The target is large ribosomal subunit protein uL10 from Planctomycetota.

Target sequence: MSKPVKEYITNDLKSRWDGVSDALLVDVAELEANDTVALRKQLREKSIHLLVVKNSLARRATEGTSLGPAFEGLGGTTAVVWGAEDIVSLAKEVTKLADGKDFEKFETKGGVMDGAKLSPEEVKQVSKWPSRTEQLSMLMGQILSPGATLSGQLLAGGANLASQVKQISEKEEE

Starting minibinder: SSAERELLYEAADLIDEFLEAIQQFEDEEDEELDELMMAGIMIIEMIRSGRSSYRELRREMRALRRLLRRVRAR

Every structure and binding outcome here is a computed prediction, and nothing has been measured.

## Round 1

Q: In the binder's first helix, D16 forms salt bridges with target R16 and R40 and lies against target L51, while F25 grazes target M1. What does D16T+F25H do?

A: Predicted affinity decreases sharply, and no reliable binding mode emerges. Threonine cannot replace aspartate's charge between two arginines, a plausible cause, though F25H may contribute. The starting design remains the reference.

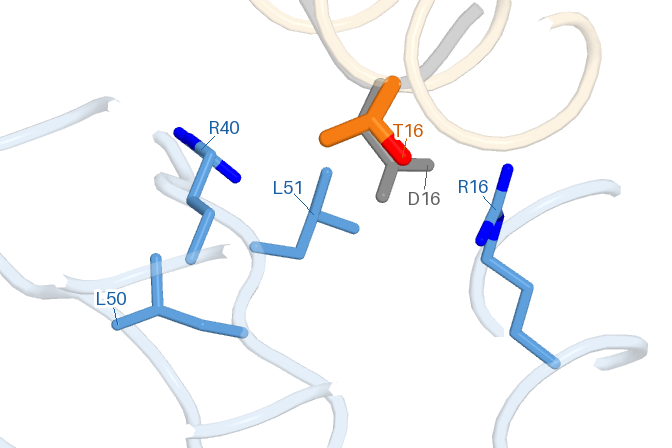
D16T near target R16, R40 and L51, with the old side chain gray, the new one orange and target residues blue. Here and below, any dashes link polar atoms that lie close in one sampled model; a bond that most other predictions lack is treated as absent in the text.

## Round 2

Q: Binder E20 pairs with target R40, rests on L51 and V52, and hydrogen-bonds to the V52 backbone. Binder loop residue D27 brushes the target's first two residues. How does E20M+D27S fare?

A: It is computed to be strongly unfavorable, with no dependable placement. Methionine could supply packing, but probably neither of glutamate's polar interactions.

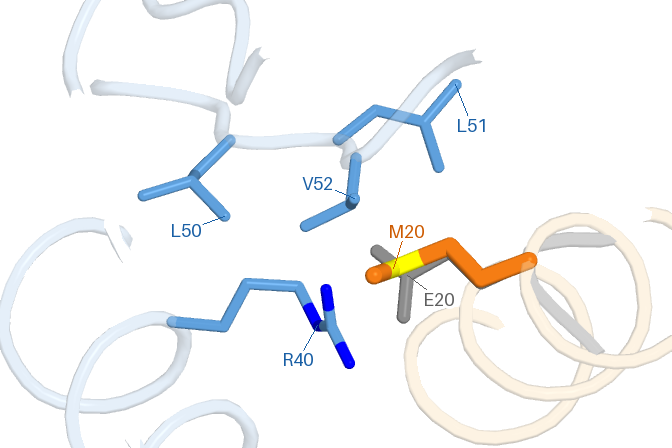
E20M overlaid on the reference pose, beside target R40, L51 and V52.

## Round 3

Q: Binder E10 and D34 have no lasting target contacts, whereas D16 bridges two target arginines. What about E10A+D16T+D34E?

A: The variant comes out behind in the prediction. The binder shifts, T16 only skims target R40, L50 and L51, and E34 grazes target M1. Binder L19 also leaves target I9 and L51, so the cost may extend beyond the missing salt bridges.

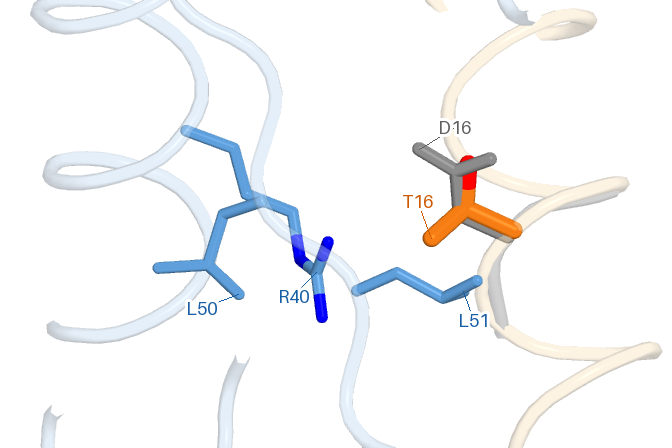
D16T near target R40, L50 and L51, with the old binder overlaid on the new pose.

## Round 4

Q: Binder D13 and E20 pair with target R44 and R40 respectively, and E26 shares a backbone hydrogen bond with target M1. What follows from D13W+E20V+E26S?

A: A large predicted loss, without a trustworthy complex. Three acids disappear together, two of them arginine partners, which likely undermines the charge match.

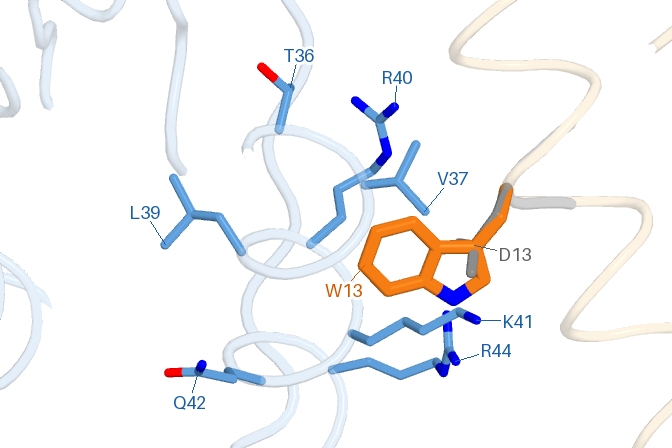
D13W overlaid on the reference pose, near target R40, K41 and R44.

## Round 5

Q: In the first helix, Y9 leans on target R44, L14 has no regular partner, and D16 engages target R16 and R40. How does Y9L+L14A+D16T compare?

A: It is expected to hurt badly, and its position is unresolved. Losing both an aromatic ring and an acid may weaken the hold on the target's arginines.

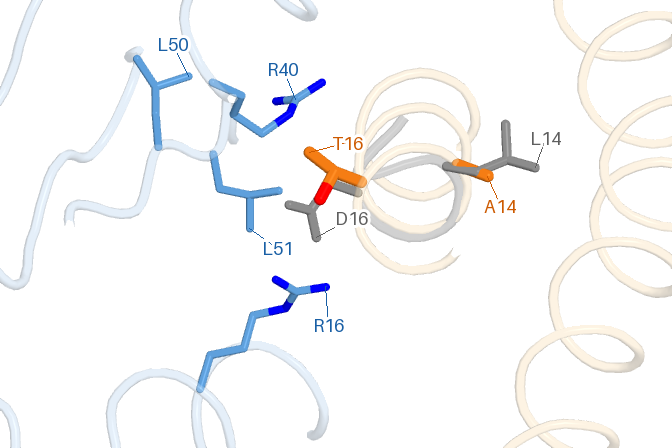
D16T and L14A overlaid on the reference pose, with target R16, R40 and L51.

## Round 6

Q: D16T+D27G changes the binder's partner for target R16 and R40, plus a loop residue lightly touching target M1 and S2. What happens?

A: Predicted affinity falls steeply, with no convincing pose. Glycine may loosen the loop, but the recurring loss of D16's charge is the likelier explanation.

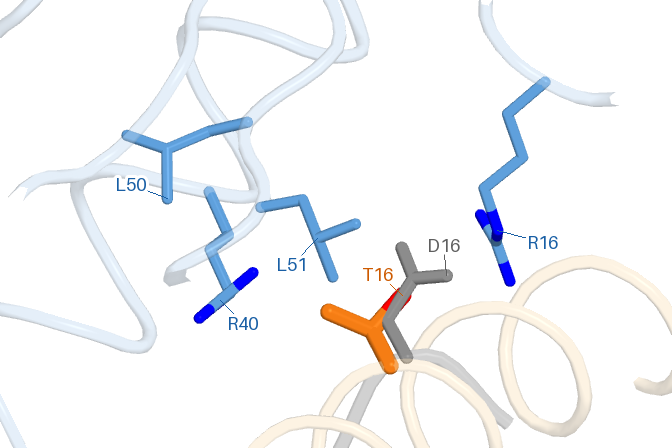
D16T beside target R16, R40, L50 and L51.

## Round 7

Q: Binder Q23 nestles against target I9, V53 and L57 and hydrogen-bonds to the backbone of V52 and K54. Binder Y9 meets target R44, and E26 meets M1. What does Y9D+Q23Y+E26Y bring?

A: The prediction puts it far behind and cannot place it reliably. Glutamine's amide suits an exposed strand edge, where tyrosine may be too bulky, though either other substitution could also be responsible.

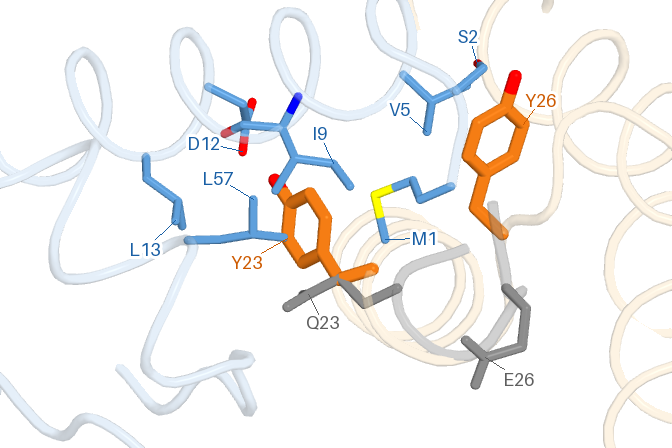
Q23Y and E26Y overlaid on the reference pose, near target M1, I9 and L57.

## Round 8

Q: On the first helix, E17 skims target V37 and R40, and I22 rests on target I9. How does E17R+I22L do?

A: It is computed to be favorable and becomes the reference. L22 reaches both target Y8 and I9, while R17 lies against target R40 despite their like charges. Binder Q23 trades target I9 for M1, and M37 leaves target V5. Leucine's broader hydrophobic contact may help, but neither substitution is isolated.

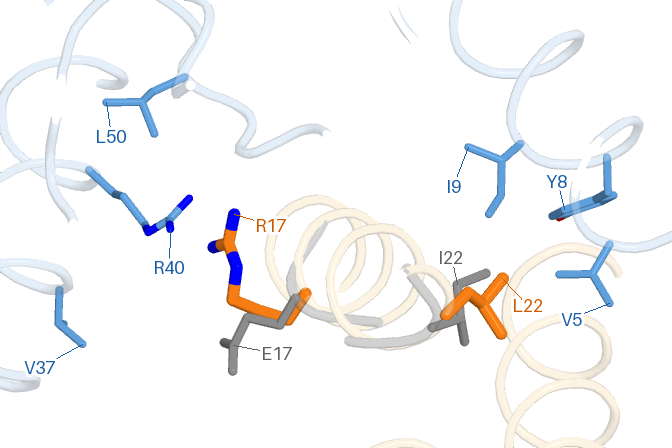
I22L and E17R with target Y8, I9, V37 and R40.

## Round 9

Q: Binder Y9 contacts target R44, F18 contacts target Y8, and E20 holds target R40 and the V52 backbone. What is the effect of Y9F+F18M+E20K?

A: A heavy predicted loss, leaving no credible binding mode. The most drastic change is lysine at 20, which would put a positive charge beside the arginine that glutamate attracted.

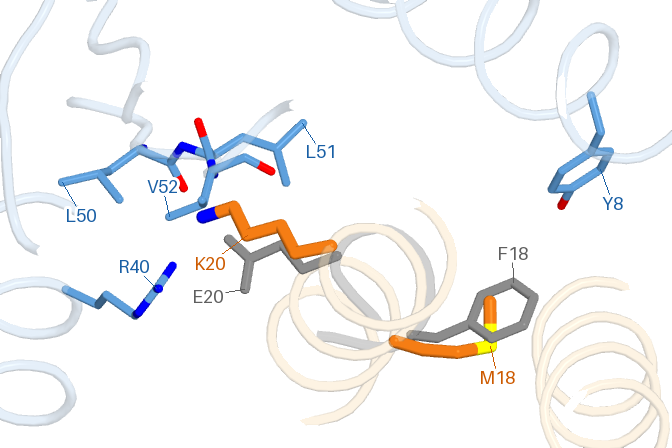
E20K and F18M overlaid on the reference pose, with target Y8, R40 and V52.

## Round 10

Q: In this reference, binder D16 pairs with target R16 and R44, and F25 makes a backbone hydrogen bond to target M1. How does D16T+F25H play out here?

A: It is computed to be highly unfavorable, with the pose undetermined, as in round 1. D16 has switched one arginine partner, but its charge still appears important.

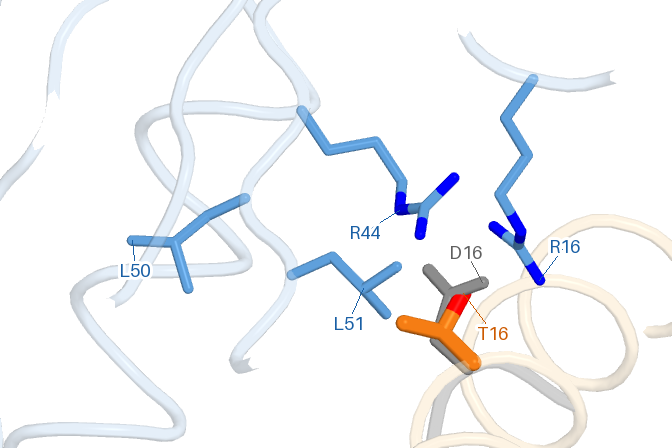
D16T overlaid on the reference pose, near target R16, R44 and L51.

## Round 11

Q: Binder E26 now has a salt bridge to target K54 besides its backbone bond to M1. In the second helix, L33 brushes target V5. What does E26I+L33M do?

A: Predicted affinity decreases. I26 keeps the backbone bond and touches target M1, K6 and K54, binder D27 takes over the salt bridge, and M33 grazes target M1. Binder F18 and L22 both lose target Y8, which may outweigh the new packing.

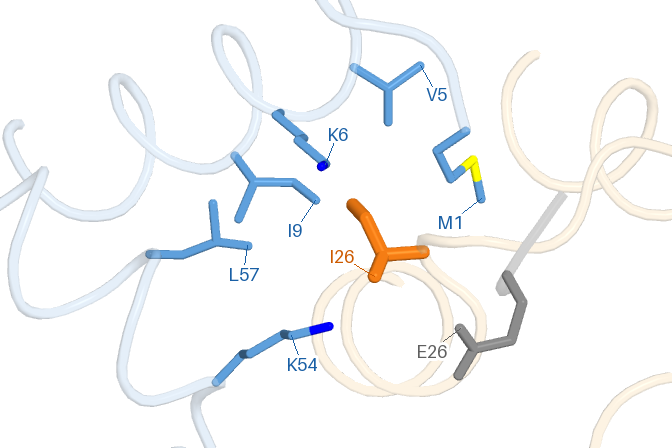
E26I near target M1, K6 and K54, with the old binder overlaid on the new pose.

## Round 12

Q: Binder R17 sits against target R40, while D34 in the second helix and R70 in the third lack steady partners. Where does R17E+D34E+R70L land?

A: Far ahead in the prediction, making it the new reference. The binder shifts, and the restored E17 only skims target V37 and R40. E34 packs against target S2 and hydrogen-bonds to its side chain and backbone, while L70 stays off the interface. Binder L19 replaces F18 against target Y8.

Relieved repulsion and glutamate's longer reach are both plausible reasons. No substitution earns sole credit, and D34E was also part of round 3's predicted loss.

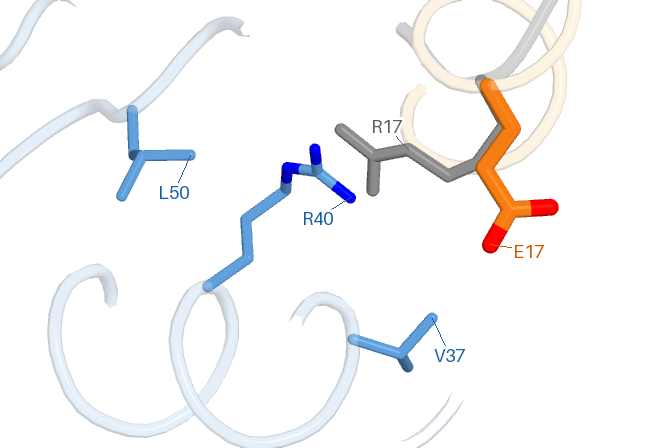
R17E beside target V37, R40 and L50.

## Round 13

Q: Binder L22 now only brushes target M1, V5 and I9, and E60 in the third helix has no lasting contact. What comes of L22I+E60Q?

A: Predicted affinity is essentially unchanged, so the reference stays. I22 settles against target M1 and I9, and Q60 finds no partner. Either hydrophobic isomer seems acceptable at 22, which tempers the case for leucine in round 8.

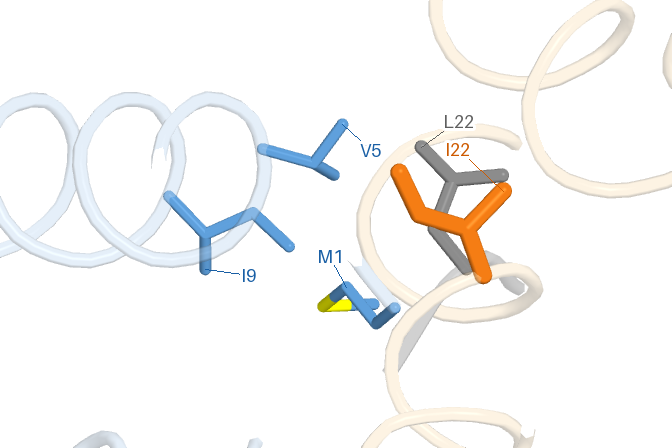
L22I with target M1, V5 and I9.

## Round 14

Q: Binder D16 pairs with target R16 and rests on L51, L22 lightly touches the target's first helix, and Q24 has no regular partner. How about D16T+L22I+Q24M?

A: This is expected to hurt greatly. In a shifted pose, I22 contacts target Y8 and I9 and M24 reaches target T77, but T16 barely meets its neighbors and binder E26 loses target K54. Added packing apparently fails to replace the salt bridges.

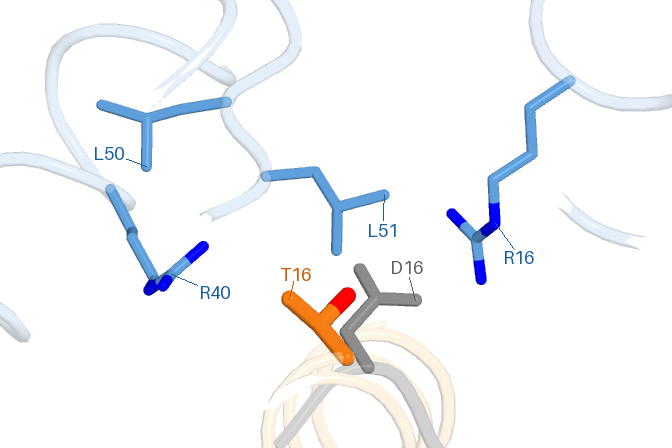
D16T among target R16, R40, L50 and L51.

## Round 15

Q: Binder L22 skims target M1, V5 and I9, loop residue E29 grazes target M1, and second-helix E45 touches and hydrogen-bonds to target Y8. What does L22K+E29P+E45F give?

A: A large predicted loss, with no reliable arrangement. Lysine brings charge to a hydrophobic patch, proline restricts the loop, and phenylalanine cannot keep the hydrogen bond. Any of these could matter.

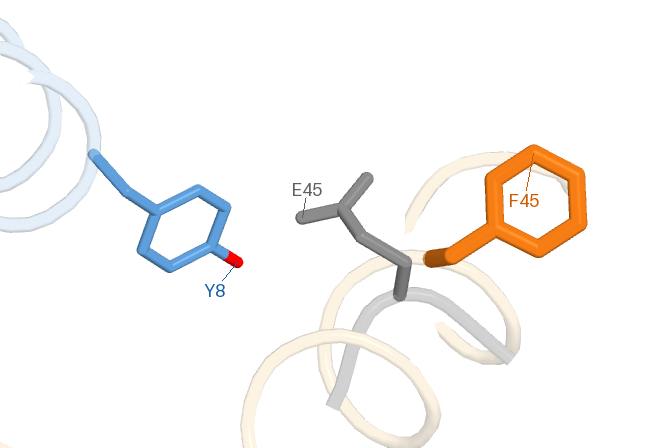
E45F overlaid on the reference pose, beside target Y8.

## Round 16

Q: Binder Y9 lies on target R44, E20 binds target R40 and the V52 backbone, and I44 just reaches target Y8. How does Y9G+E20L+I44F turn out?

A: Predicted affinity drops sharply, and the placement is uncertain. Leucine, like every replacement tried at 20, lacks the carboxylate that seems to anchor this site. Glycine also removes the contact with target R44 and may weaken the helix.

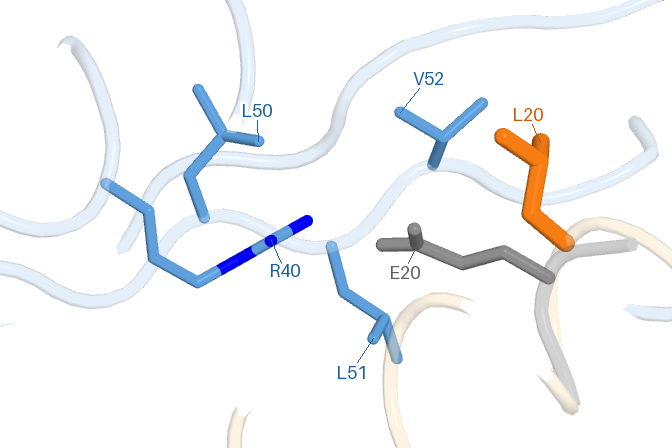
E20L overlaid on the reference pose, near target R40, L51 and V52.

## Round 17

Q: Binder D13 forms a salt bridge with target R44, and I41 in the second helix sits against target V5 and Y8. What does D13E+I41K do?

A: It comes out far behind in the prediction. E13 keeps the salt bridge, but K41 retains only target Y8, the binder shifts, and its E26 loses target K54. Lysine probably suits this hydrophobic spot poorly, although the longer acid could also move the helix.

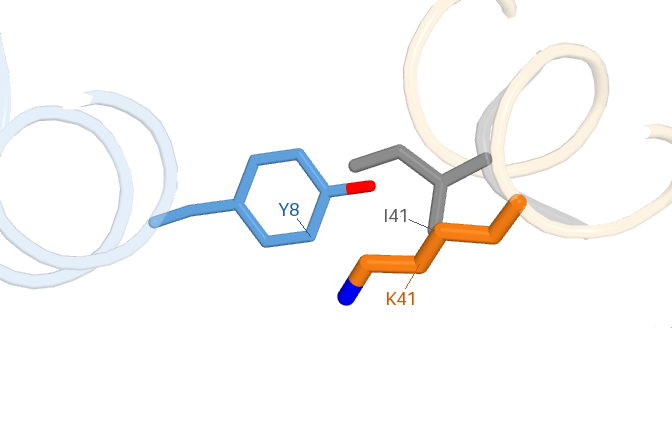
I41K beside target Y8, with the old binder overlaid on the new pose.

## What the predictions favor

The best design is the round 12 reference, with a confidently modelled interface and a large predicted gain over the start. It carries I22L+D34E+R70L.

Final sequence: SSAERELLYEAADLIDEFLEALQQFEDEEDEELEELMMAGIMIIEMIRSGRSSYRELRREMRALRRLLRLVRAR

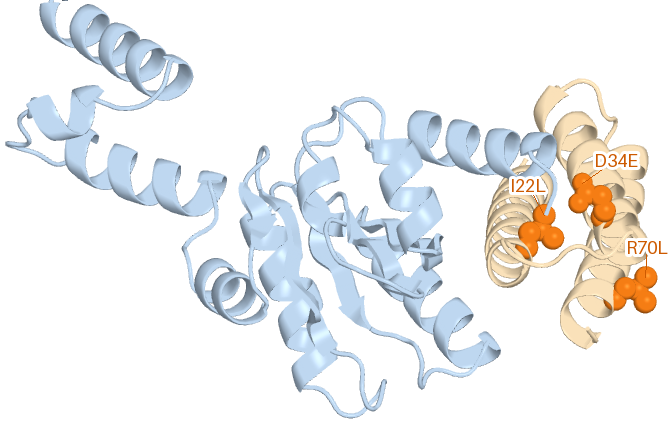
The final complex, with the target pale blue, the binder pale orange and side chains that differ from the start as orange spheres.

The predictions favor acids along the binder's first helix: D13, D16 and E20 facing target R44, R16 and R40. Every variant replacing D16 or E20 is a predicted loss, although each carries other substitutions too. Binder Y9 adds an aromatic contact with target R44, while E20 and Q23 supply polar groups for the target backbone at V52 and K54. In the loop, acidic E26 and D27 pair with target K54.

The target's N-terminal end appears to want hydrophobic partners, with binder L19, M37, M38 and I41 covering target M1, V5 and Y8, and leucine or isoleucine at 22 nearby. Around that patch, binder E34 hydrogen-bonds to target S2, and E45 and R48 to target Y8.

The predictions argue against neutralizing or reversing the arginine-facing acids, placing lysine at 22 or 41, or crowding position 23 with a bulky ring.